A binder for this site had to cover exposed hydrophobic and aromatic side chains while accommodating the charged groups scattered among them. Covering the former releases ordered water, but burying the latter is costly unless a polar partner takes the water's place. The target was a bacteriophage protein from Pseudomonadota, and the binder a 71-residue minibinder with two helices joined by a loop.

Target sequence: MISLKPLIEHLTPKPAGFDGLWFRQVAGAAEFARIRPEALPLPACWIVRAADKVQHAGERAENVTLAFDVVIAIENVRSHAQGETDDTLLKYRQAVKALLLGWEIEADIKPIKFGGGQVLEYTDGDLYWRDRYGFEALITNYLPDPPAFDRLNYVGEKL

Starting binder: SEEEEEEEDALYEALFEEASAELEAVLAEREAVSYSDEDAEERLRYLYDEIMELFFRVYILGRILLRRRQQ

The two are predicted to dock like this:
């Protein structure tokens, strides 16, 4: 299983040249599940694993298309600034895409590709958007070698 | 009344904590799926749908609690 921690670290700092407020929080779903309510500031970005596609590549290897969602939450302003809310969302989406598209998380992992986006929800005061990204990897499940030694059972015995 | 507001806050807190615990449990189940399982893709799709539903529920409840406390 490939860690998504590098994605979070890559997206956390404000990108050079980004105009305005960057995400006040970038985190994974596990961190989100442990968040206290008072720590849910906007704008925010969450990385959620999506449903990977798996193709058998051998006895100890799988060819996997790993998928993750970038969930963006921003305040939905109900004034005549409806276009401003859409423009603000586009700005964050474009900045995230610039940071991720074509990026190789590790030297032997294929570049990240964009898989499209959709609105998740409009709620009273908030807008949620989901962009899907993914990359291909050969995931190997090489079993660890059997333990090289057994626990010594000869305590107190002399030969 | 203050009693009614306190009861509603306690209800929202309970719902938030229940949803958070469910989300944490489903995330752990997702991490346990092995790609070598025959039903891995189907399980991952099911778990993703559950995760997104719970994620949204936790977030909405959290924002409700935040707004009620910042009055």
């Amino acid at each position: 299983m490939i860690s998504l921690k590098p994605l979070i670290e890559h997206l956390t700092p404000k990108p050079a040249g980004f105009d305005g407020l960057w995400f006040r929080q970038v985190a994974g779903a596990a961190e989100f599940a442990r968040i206290r309510p008072e720590a849910l500031p906007l704008p925010a970005c969450w990385i959620v694993r999506a449903a990977d596609k798996v193709q058998h590549a051998g006895e100890r290897a799988e060819n996997v298309t790993l998928a993750f969602d970038v969930v963006i939450a921003i305040e939905n302003v109900r004034s005549h600034a409806q276009g401003e809310t859409d423009d603000t969302l586009l700005k964050y989406r474009q900045a995230v895409k610039a940071l991720l598209l074509g990026w190789e998380i590790e030297a032997d992992i294929k570049p990240i590709k964009f898989g499209g986006g959709q609105v998740l929800e409009y709620t009273d005061g908030d807008l949620y958007w989901r962009d899907r990204y993914g990359f291909e990897a050969l995931i190997t499940n090489y079993l660890p070698d059997p333990p090289a030694f057994d626990r010594l059972n000869y305590v107190g015995e002399k030969l | 009344s203050e009693e009614e507001e306190e009861e509603e806050d306690a209800l929202y807190e309970a719902l938030f904590e229940e949803a958070s615990a469910e989300l944490e449990a489903v995330l752990a189940e997702r991490e346990a799926v092995s790609y070598s399982d025959e039903d891995a893709e189907e399980r991952l799709r099911y778990l993703y749908d559950e995760i997104m539903e719970l994620f949204f529920r936790v977030y909405i409840l959290g924002r409700i609690l935040l707004r009620r406390r910042q009055q």

All structures here were computed, and every outcome reflects a predicted interface rather than a measured affinity. Each candidate was built from, and compared with, the incumbent, the best design up to that point.

## Candidate 1: F16L

F16L was predicted to be neutral, and the starting design remained the incumbent. In the binder's first helix, Phe16 had rested against the target's loop residue Pro37, and leucine did the same. This contact apparently did not require an aromatic ring.

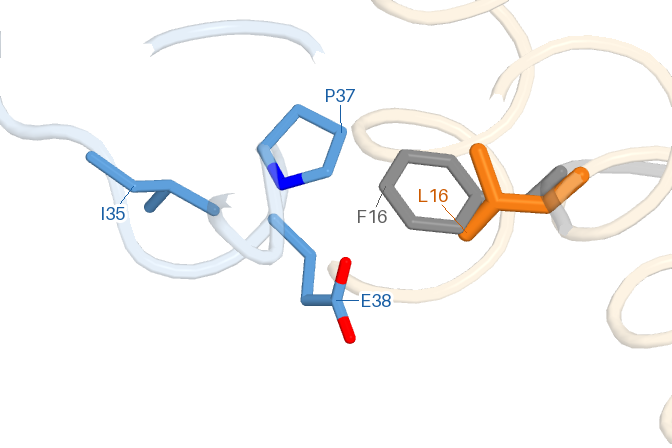
F16L beside target Ile35, Pro37 and Glu38, with the old side chain gray, the new one orange and the target's residues blue. Dashes in these pictures mark polar contacts in a single prediction; the discussion ignores those that don't recur across predictions.

## Candidate 2: L27F

With L27F, predicted binding was weaker, and the change was dropped. Leu27, in the first helix, had touched the target's Ala29, and phenylalanine reached Ala30 too. However, the binder's Arg30 lost its salt bridge to target Asp52 and its hydrogen bond to the Ala50 backbone. The bulkier ring may have shifted the helix, gaining packing at the expense of polar pairing.

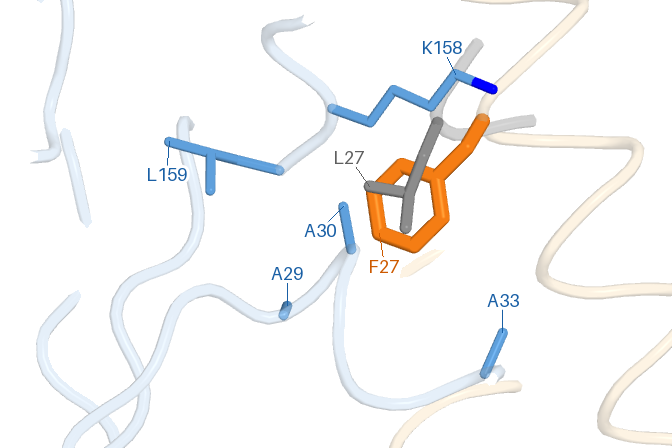
L27F with target Ala29, Ala30, Ala33, Lys158 and Leu159.

## Candidate 3: Y48F

Y48F ranked far lower and was rejected. In the second helix, Tyr48 had lain against the target's Ala50 and Asp69 and hydrogen-bonded to Asp69 and Arg132. With phenylalanine, the binder could not be placed reliably. Since only a hydroxyl had been removed, its ability to donate and accept hydrogen bonds between opposite charges was probably central.

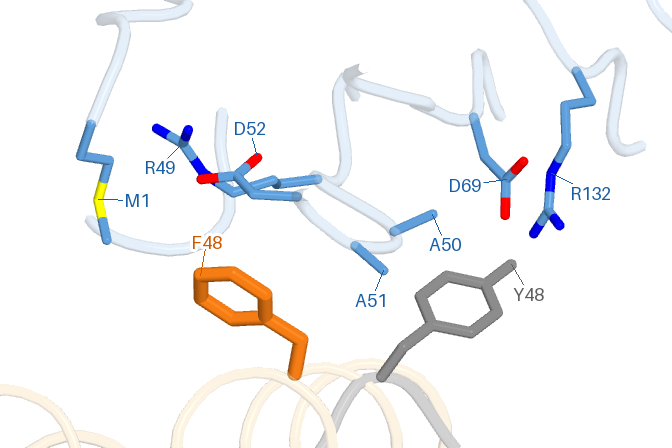
Y48F among target residues including Ala50, Asp69 and Arg132.

## Candidate 4: Y35W

Y35W was predicted to be strongly deleterious, so tyrosine stayed. From the binder's loop, Tyr35 had contacted the target's Met1, Asp52, Val54, Glu62, Val64 and Ile139, with a hydrogen bond to Asp52. Tryptophan retained only packing with Met1 and Asp52, and the binder's Arg30 and Glu31 lost their salt bridges to target Asp52 and Arg49. The larger indole seemingly fitted poorly and disturbed its surroundings.

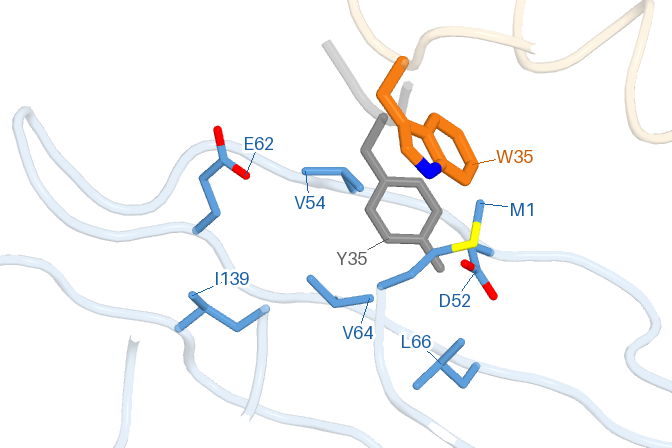
Y35W with target residues including Met1, Asp52, Val54, Val64 and Ile139.

## Candidate 5: Y48P

Y48P was predicted to weaken binding greatly and was discarded. Proline touched the target's Ala50 and Ala51 but could not replace the tyrosine's hydrogen bonds to Asp69 and Arg132. It may also have distorted the second helix, although phenylalanine had shown that losing the hydroxyl was enough for a large setback.

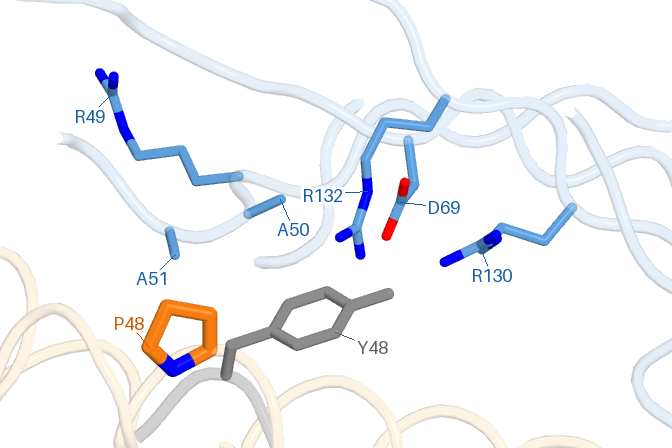
Y48P near target residues including Ala50, Ala51, Asp69 and Arg132.

## Candidate 6: Y12L

Y12L ranked higher and became the incumbent. Neither residue at this first-helix position made lasting contact with the target. Elsewhere, the binder's Tyr59 gained a hydrogen bond to target Trp46, while its Tyr35 lost contact with target Glu62. Leucine favors helices and may have steadied the fold, but the contacts did not clearly explain the gain.

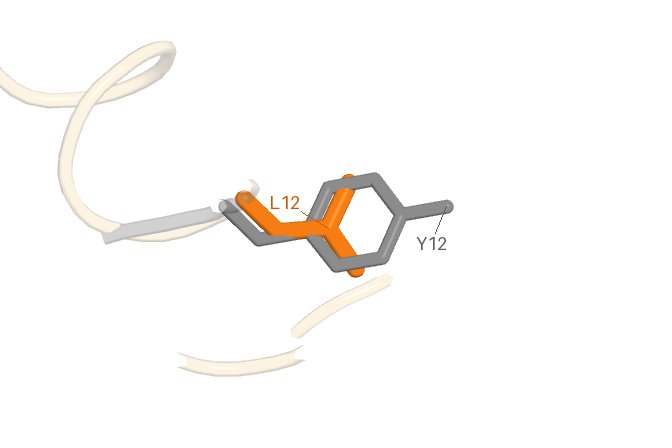
Y12L, with no target residue near enough to be drawn.

## Candidate 7: F55G

Predicted binding was much weaker with F55G, which was not kept. Phe55, in the second helix, had covered a hydrophobic patch formed by the target's Phe32, Trp46, Val48 and Val71. Glycine merely grazed Phe32 and Ile35. Removing the ring probably left the patch unfilled, and glycine's flexibility may have loosened the helix.

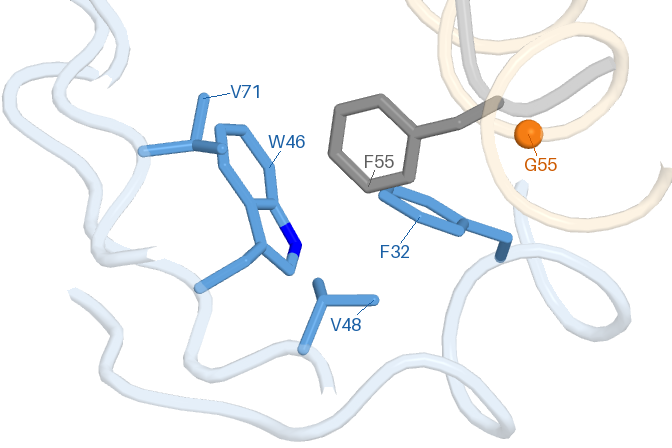
F55G with target Phe32, Trp46, Val48 and Val71.

## Candidate 8: S20A/E24K/L27P/Y48R

S20A/E24K/L27P/Y48R ranked far below the incumbent and was set aside. No dependable complex emerged. The binder's Ser20 had only brushed target Ala33, but Glu24 had paired with target Arg34, and lysine reversed its charge. Proline replaced Leu27, the helical contact with target Ala29, and arginine removed Tyr48's hydroxyl. Several hazards coincided, so none could be singled out.

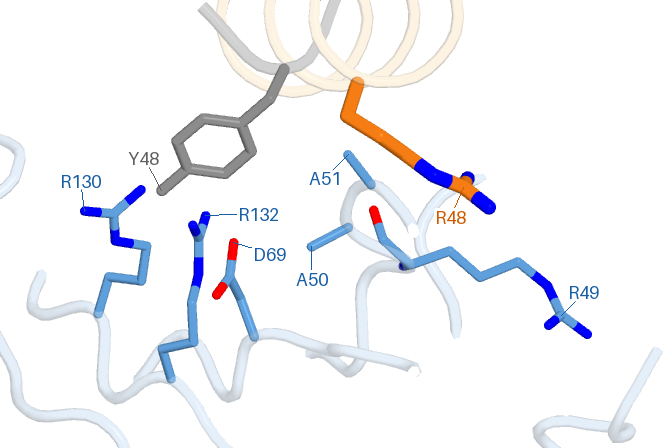
Y48R with target residues including Asp69, Arg130 and Arg132.

## Candidate 9: E41R

E41R was predicted to be very harmful, and glutamate was retained. Early in the second helix, Glu41 had lain against the target's Lys53 and hydrogen-bonded to the Val54 backbone. Arginine made no persistent contact, and the binder's Tyr35 came away from target Asp52 and Val54. The arginine side chain cannot accept a hydrogen bond from a backbone amide, and Lys53 may have repelled it.

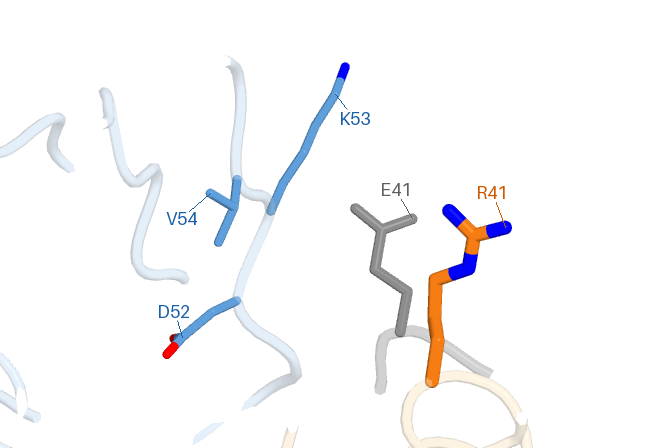
E41R beside target Asp52, Lys53 and Val54.

## Candidate 10: F56T

F56T was predicted to strengthen binding and joined Y12L in the incumbent. In the second helix, Phe56 had contacted the target's Leu120, Glu121 and Tyr128. Threonine kept only Tyr128 but added a hydrogen bond to it. The binder's Phe55 also reached that ring, while its Tyr59 switched its hydrogen bond from target Trp46 to Asp126. A small polar residue seemingly suited this partly polar surface and let its neighbors resettle.

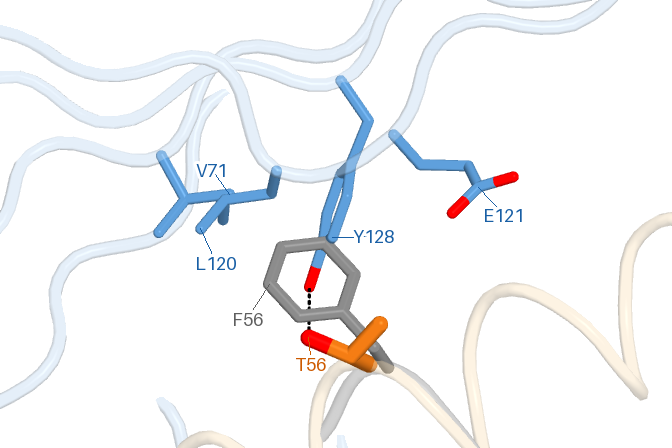
F56T with target Val71, Leu120, Glu121 and Tyr128.

## Candidate 11: E24Q

E24Q ranked about level with the incumbent and was not adopted. The first-helix glutamate had formed a salt bridge with the target's Arg34. Glutamine gave that up but stayed against Arg34 and hydrogen-bonded to the target's Ala33 backbone, plausibly an even exchange.

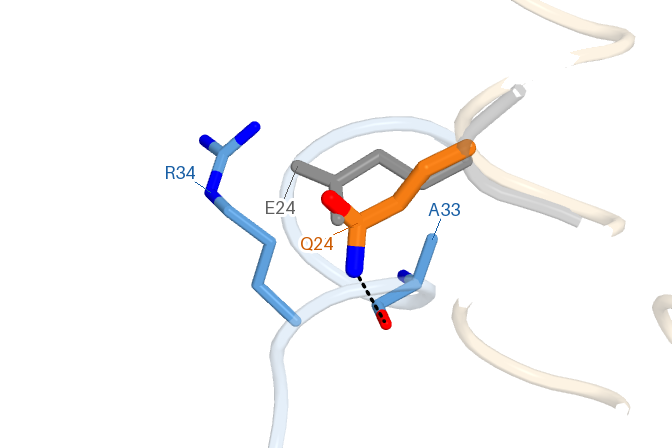
E24Q beside target Ala33 and Arg34.

## Candidate 12: Y59L

Y59L ranked lower, leaving the incumbent unchanged. In the second helix, Tyr59 had contacted the target's Trp46, Ala73, Asp126 and Tyr128, with a hydrogen bond to Asp126. Leucine lost that bond and settled among the aromatic Phe32, Trp46 and Tyr128. Farther away, the binder's Tyr35 slipped off target Val64 and Ile139. In this background, the new packing apparently did not repay those losses.

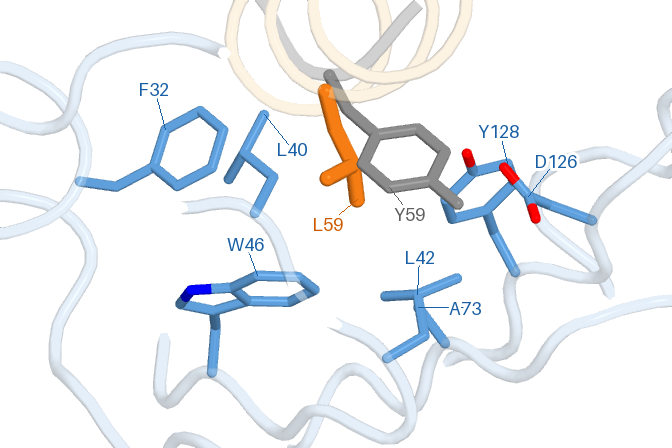
Y59L among target residues including Phe32, Trp46, Asp126 and Tyr128.

## Candidate 13: R30K/E41Q/Y59F/R63Y

R30K/E41Q/Y59F/R63Y was predicted to be highly deleterious and went no further. The binder's placement was too uncertain to assign new contacts. Its Arg30 had engaged the target's Asp52 and Ala50 backbone, its Glu41 the Val54 backbone, and its Tyr59 and Arg63 both Asp126. Individually modest substitutions may have eroded this polar network together, but their shares could not be separated.

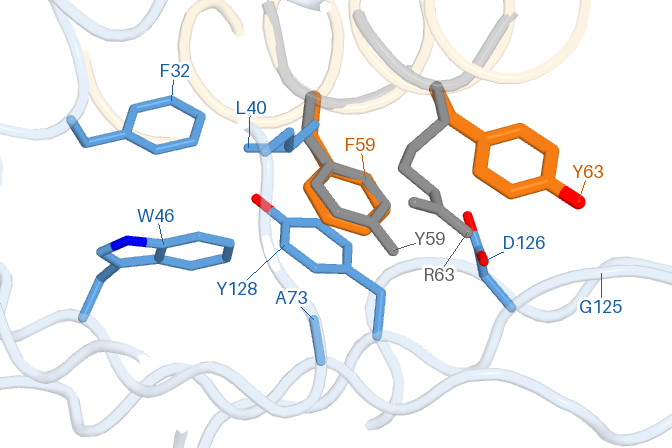
Y59F/R63Y laid onto the earlier design's pose, with target residues including Leu40, Trp46, Asp126 and Tyr128.

## Candidate 14: S34E/Y59L/I60L/R69A

With S34E/Y59L/I60L/R69A, predicted binding was stronger, and the whole set entered the incumbent. Binder position 34, in the loop, stayed clear of the target. In the second helix, Leu59 again sat among the target's Phe32, Trp46 and Tyr128, and Leu60 added target Tyr128 to isoleucine's contact with Glu121. Ala69 surrendered a salt bridge with target Glu38. The binder's Thr56 lost its hydrogen bond to Tyr128, while its Arg63 regained one to the target's Leu40 backbone.

Because Y59L alone had ranked lower, the accompanying changes evidently offset its cost or altered its setting. The adjacent leucines may have covered Tyr128 well together, but no single change could be credited.

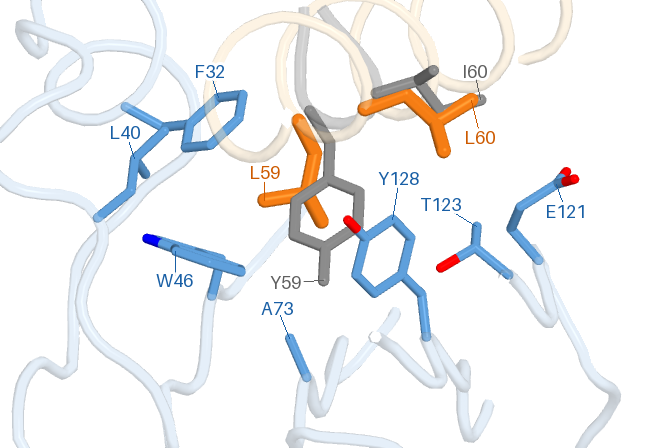
Y59L/I60L with target residues including Phe32, Trp46, Glu121 and Tyr128.

## Candidate 15: R67N

R67N was predicted to be harmless but brought no gain, so arginine stayed. Near the end of the second helix, Arg67 had touched the target's Gly125 and formed a salt bridge with Asp126. Asparagine maintained neither contact. This peripheral pairing was perhaps dispensable because the binder's Arg63 also engaged Asp126.

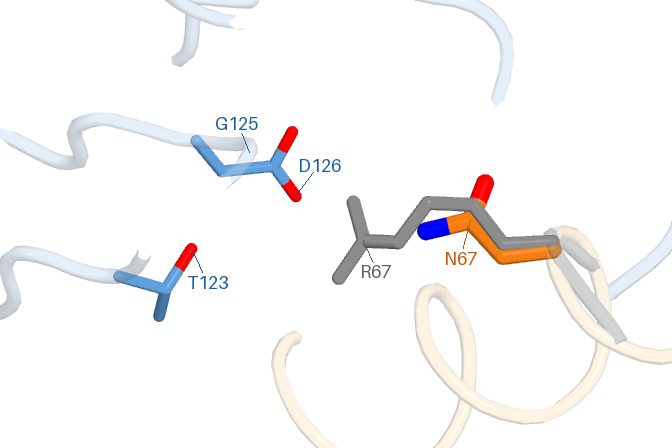
R67N near target Thr123, Gly125 and Asp126.

## Candidate 16: L59K

L59K was predicted to weaken binding sharply and was rejected. Lysine kept leucine's contacts with the target's Phe32 and Tyr128 and formed a salt bridge with Glu121, but lost Trp46. The binder's Leu60 also came away from target Glu121 and Tyr128. The new ion pair probably could not compensate for disrupted packing and a charge among aromatic rings.

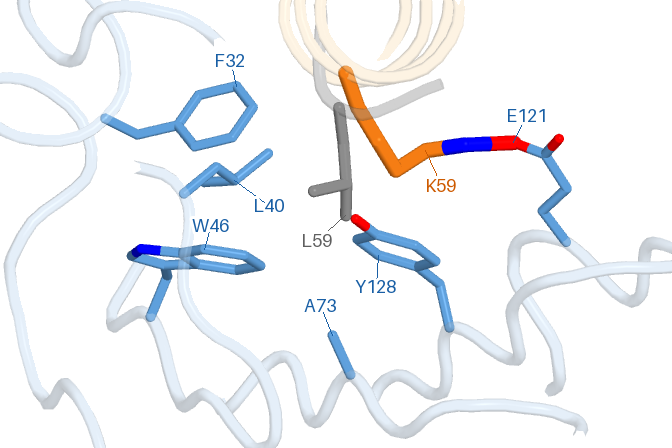
L59K with target residues including Phe32, Trp46, Glu121 and Tyr128.

## Candidate 17: E31R/Y35L/L44H/L60W

E31R/Y35L/L44H/L60W ranked far lower and was not carried forward. Reversing the charge at binder position 31 removed the salt bridge to target Arg49. In the loop, Leu35 touched the target's Met1 and Asp52 but lacked tyrosine's hydrogen bond and its reach to Val54, Val64 and Ile139. In the second helix, His44 lost leucine's contacts with target Ala51 and Asp52, and Trp60 only skimmed target Thr123 and Tyr128. Any of these losses could have contributed.

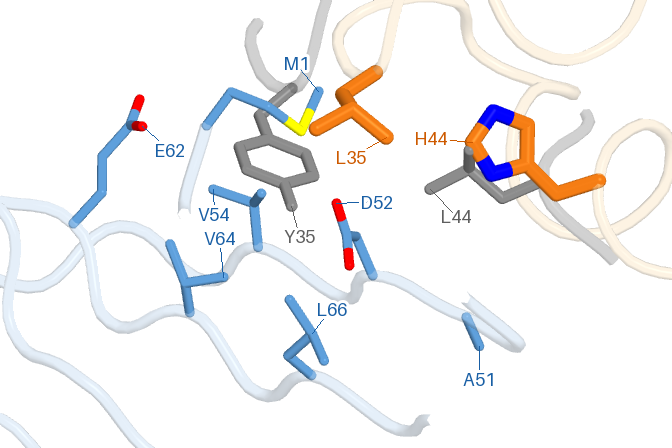
Y35L/L44H with target residues including Ala51, Asp52, Val54 and Val64.

## What the predictions favored

The best design overall was candidate 14, which carried Y12L/S34E/F56T/Y59L/I60L/R69A. It ranked far higher than the starting design, and its interface was modelled with confidence.

Final binder: SEEEEEEEDALLEALFEEASAELEAVLAEREAVEYSDEDAEERLRYLYDEIMELFTRVLLLGRILLRRAQQ

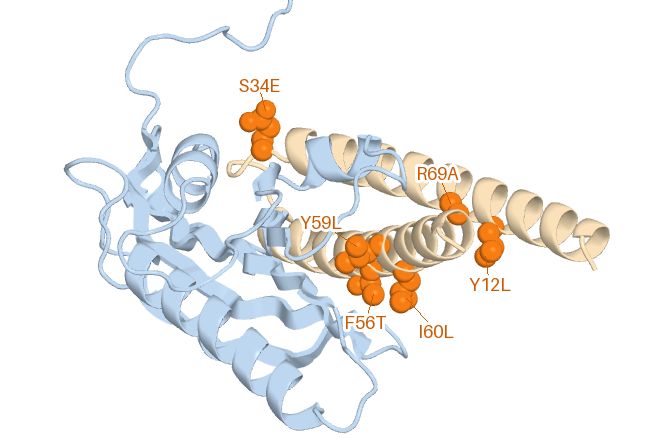
The final complex, with the target pale blue, the binder pale orange and side chains that differ from the start shown as orange spheres.

The predictions favored a hydrophobic center secured by well-placed polar groups. The binder's Phe55 supplied bulk over the target's Phe32, Trp46, Val48 and Val71. Binder position 48 called for tyrosine's hydroxyl between target Asp69 and Arg132, and position 35 for a tyrosine that hydrogen-bonded to target Asp52 while reaching Val54, Val64 and Ile139. Glutamate at 41 suited the target's Lys53 and Val54 backbone. The binder's Arg30 and Arg63 paired with target Asp52 and Asp126, though neither was tested alone.

Near the target's Tyr128, threonine was preferred to phenylalanine at binder position 56, and leucine at 59 was favored only in combination with other changes. Leucine was also preferred at 12, away from the interface, while 16, 24 and 67 tolerated the substitutions tried. The predictions argued against larger rings at 27 and 35, positive charge at 41 and 59, removing the side chain at 55, and any loss of the hydroxyl at 48.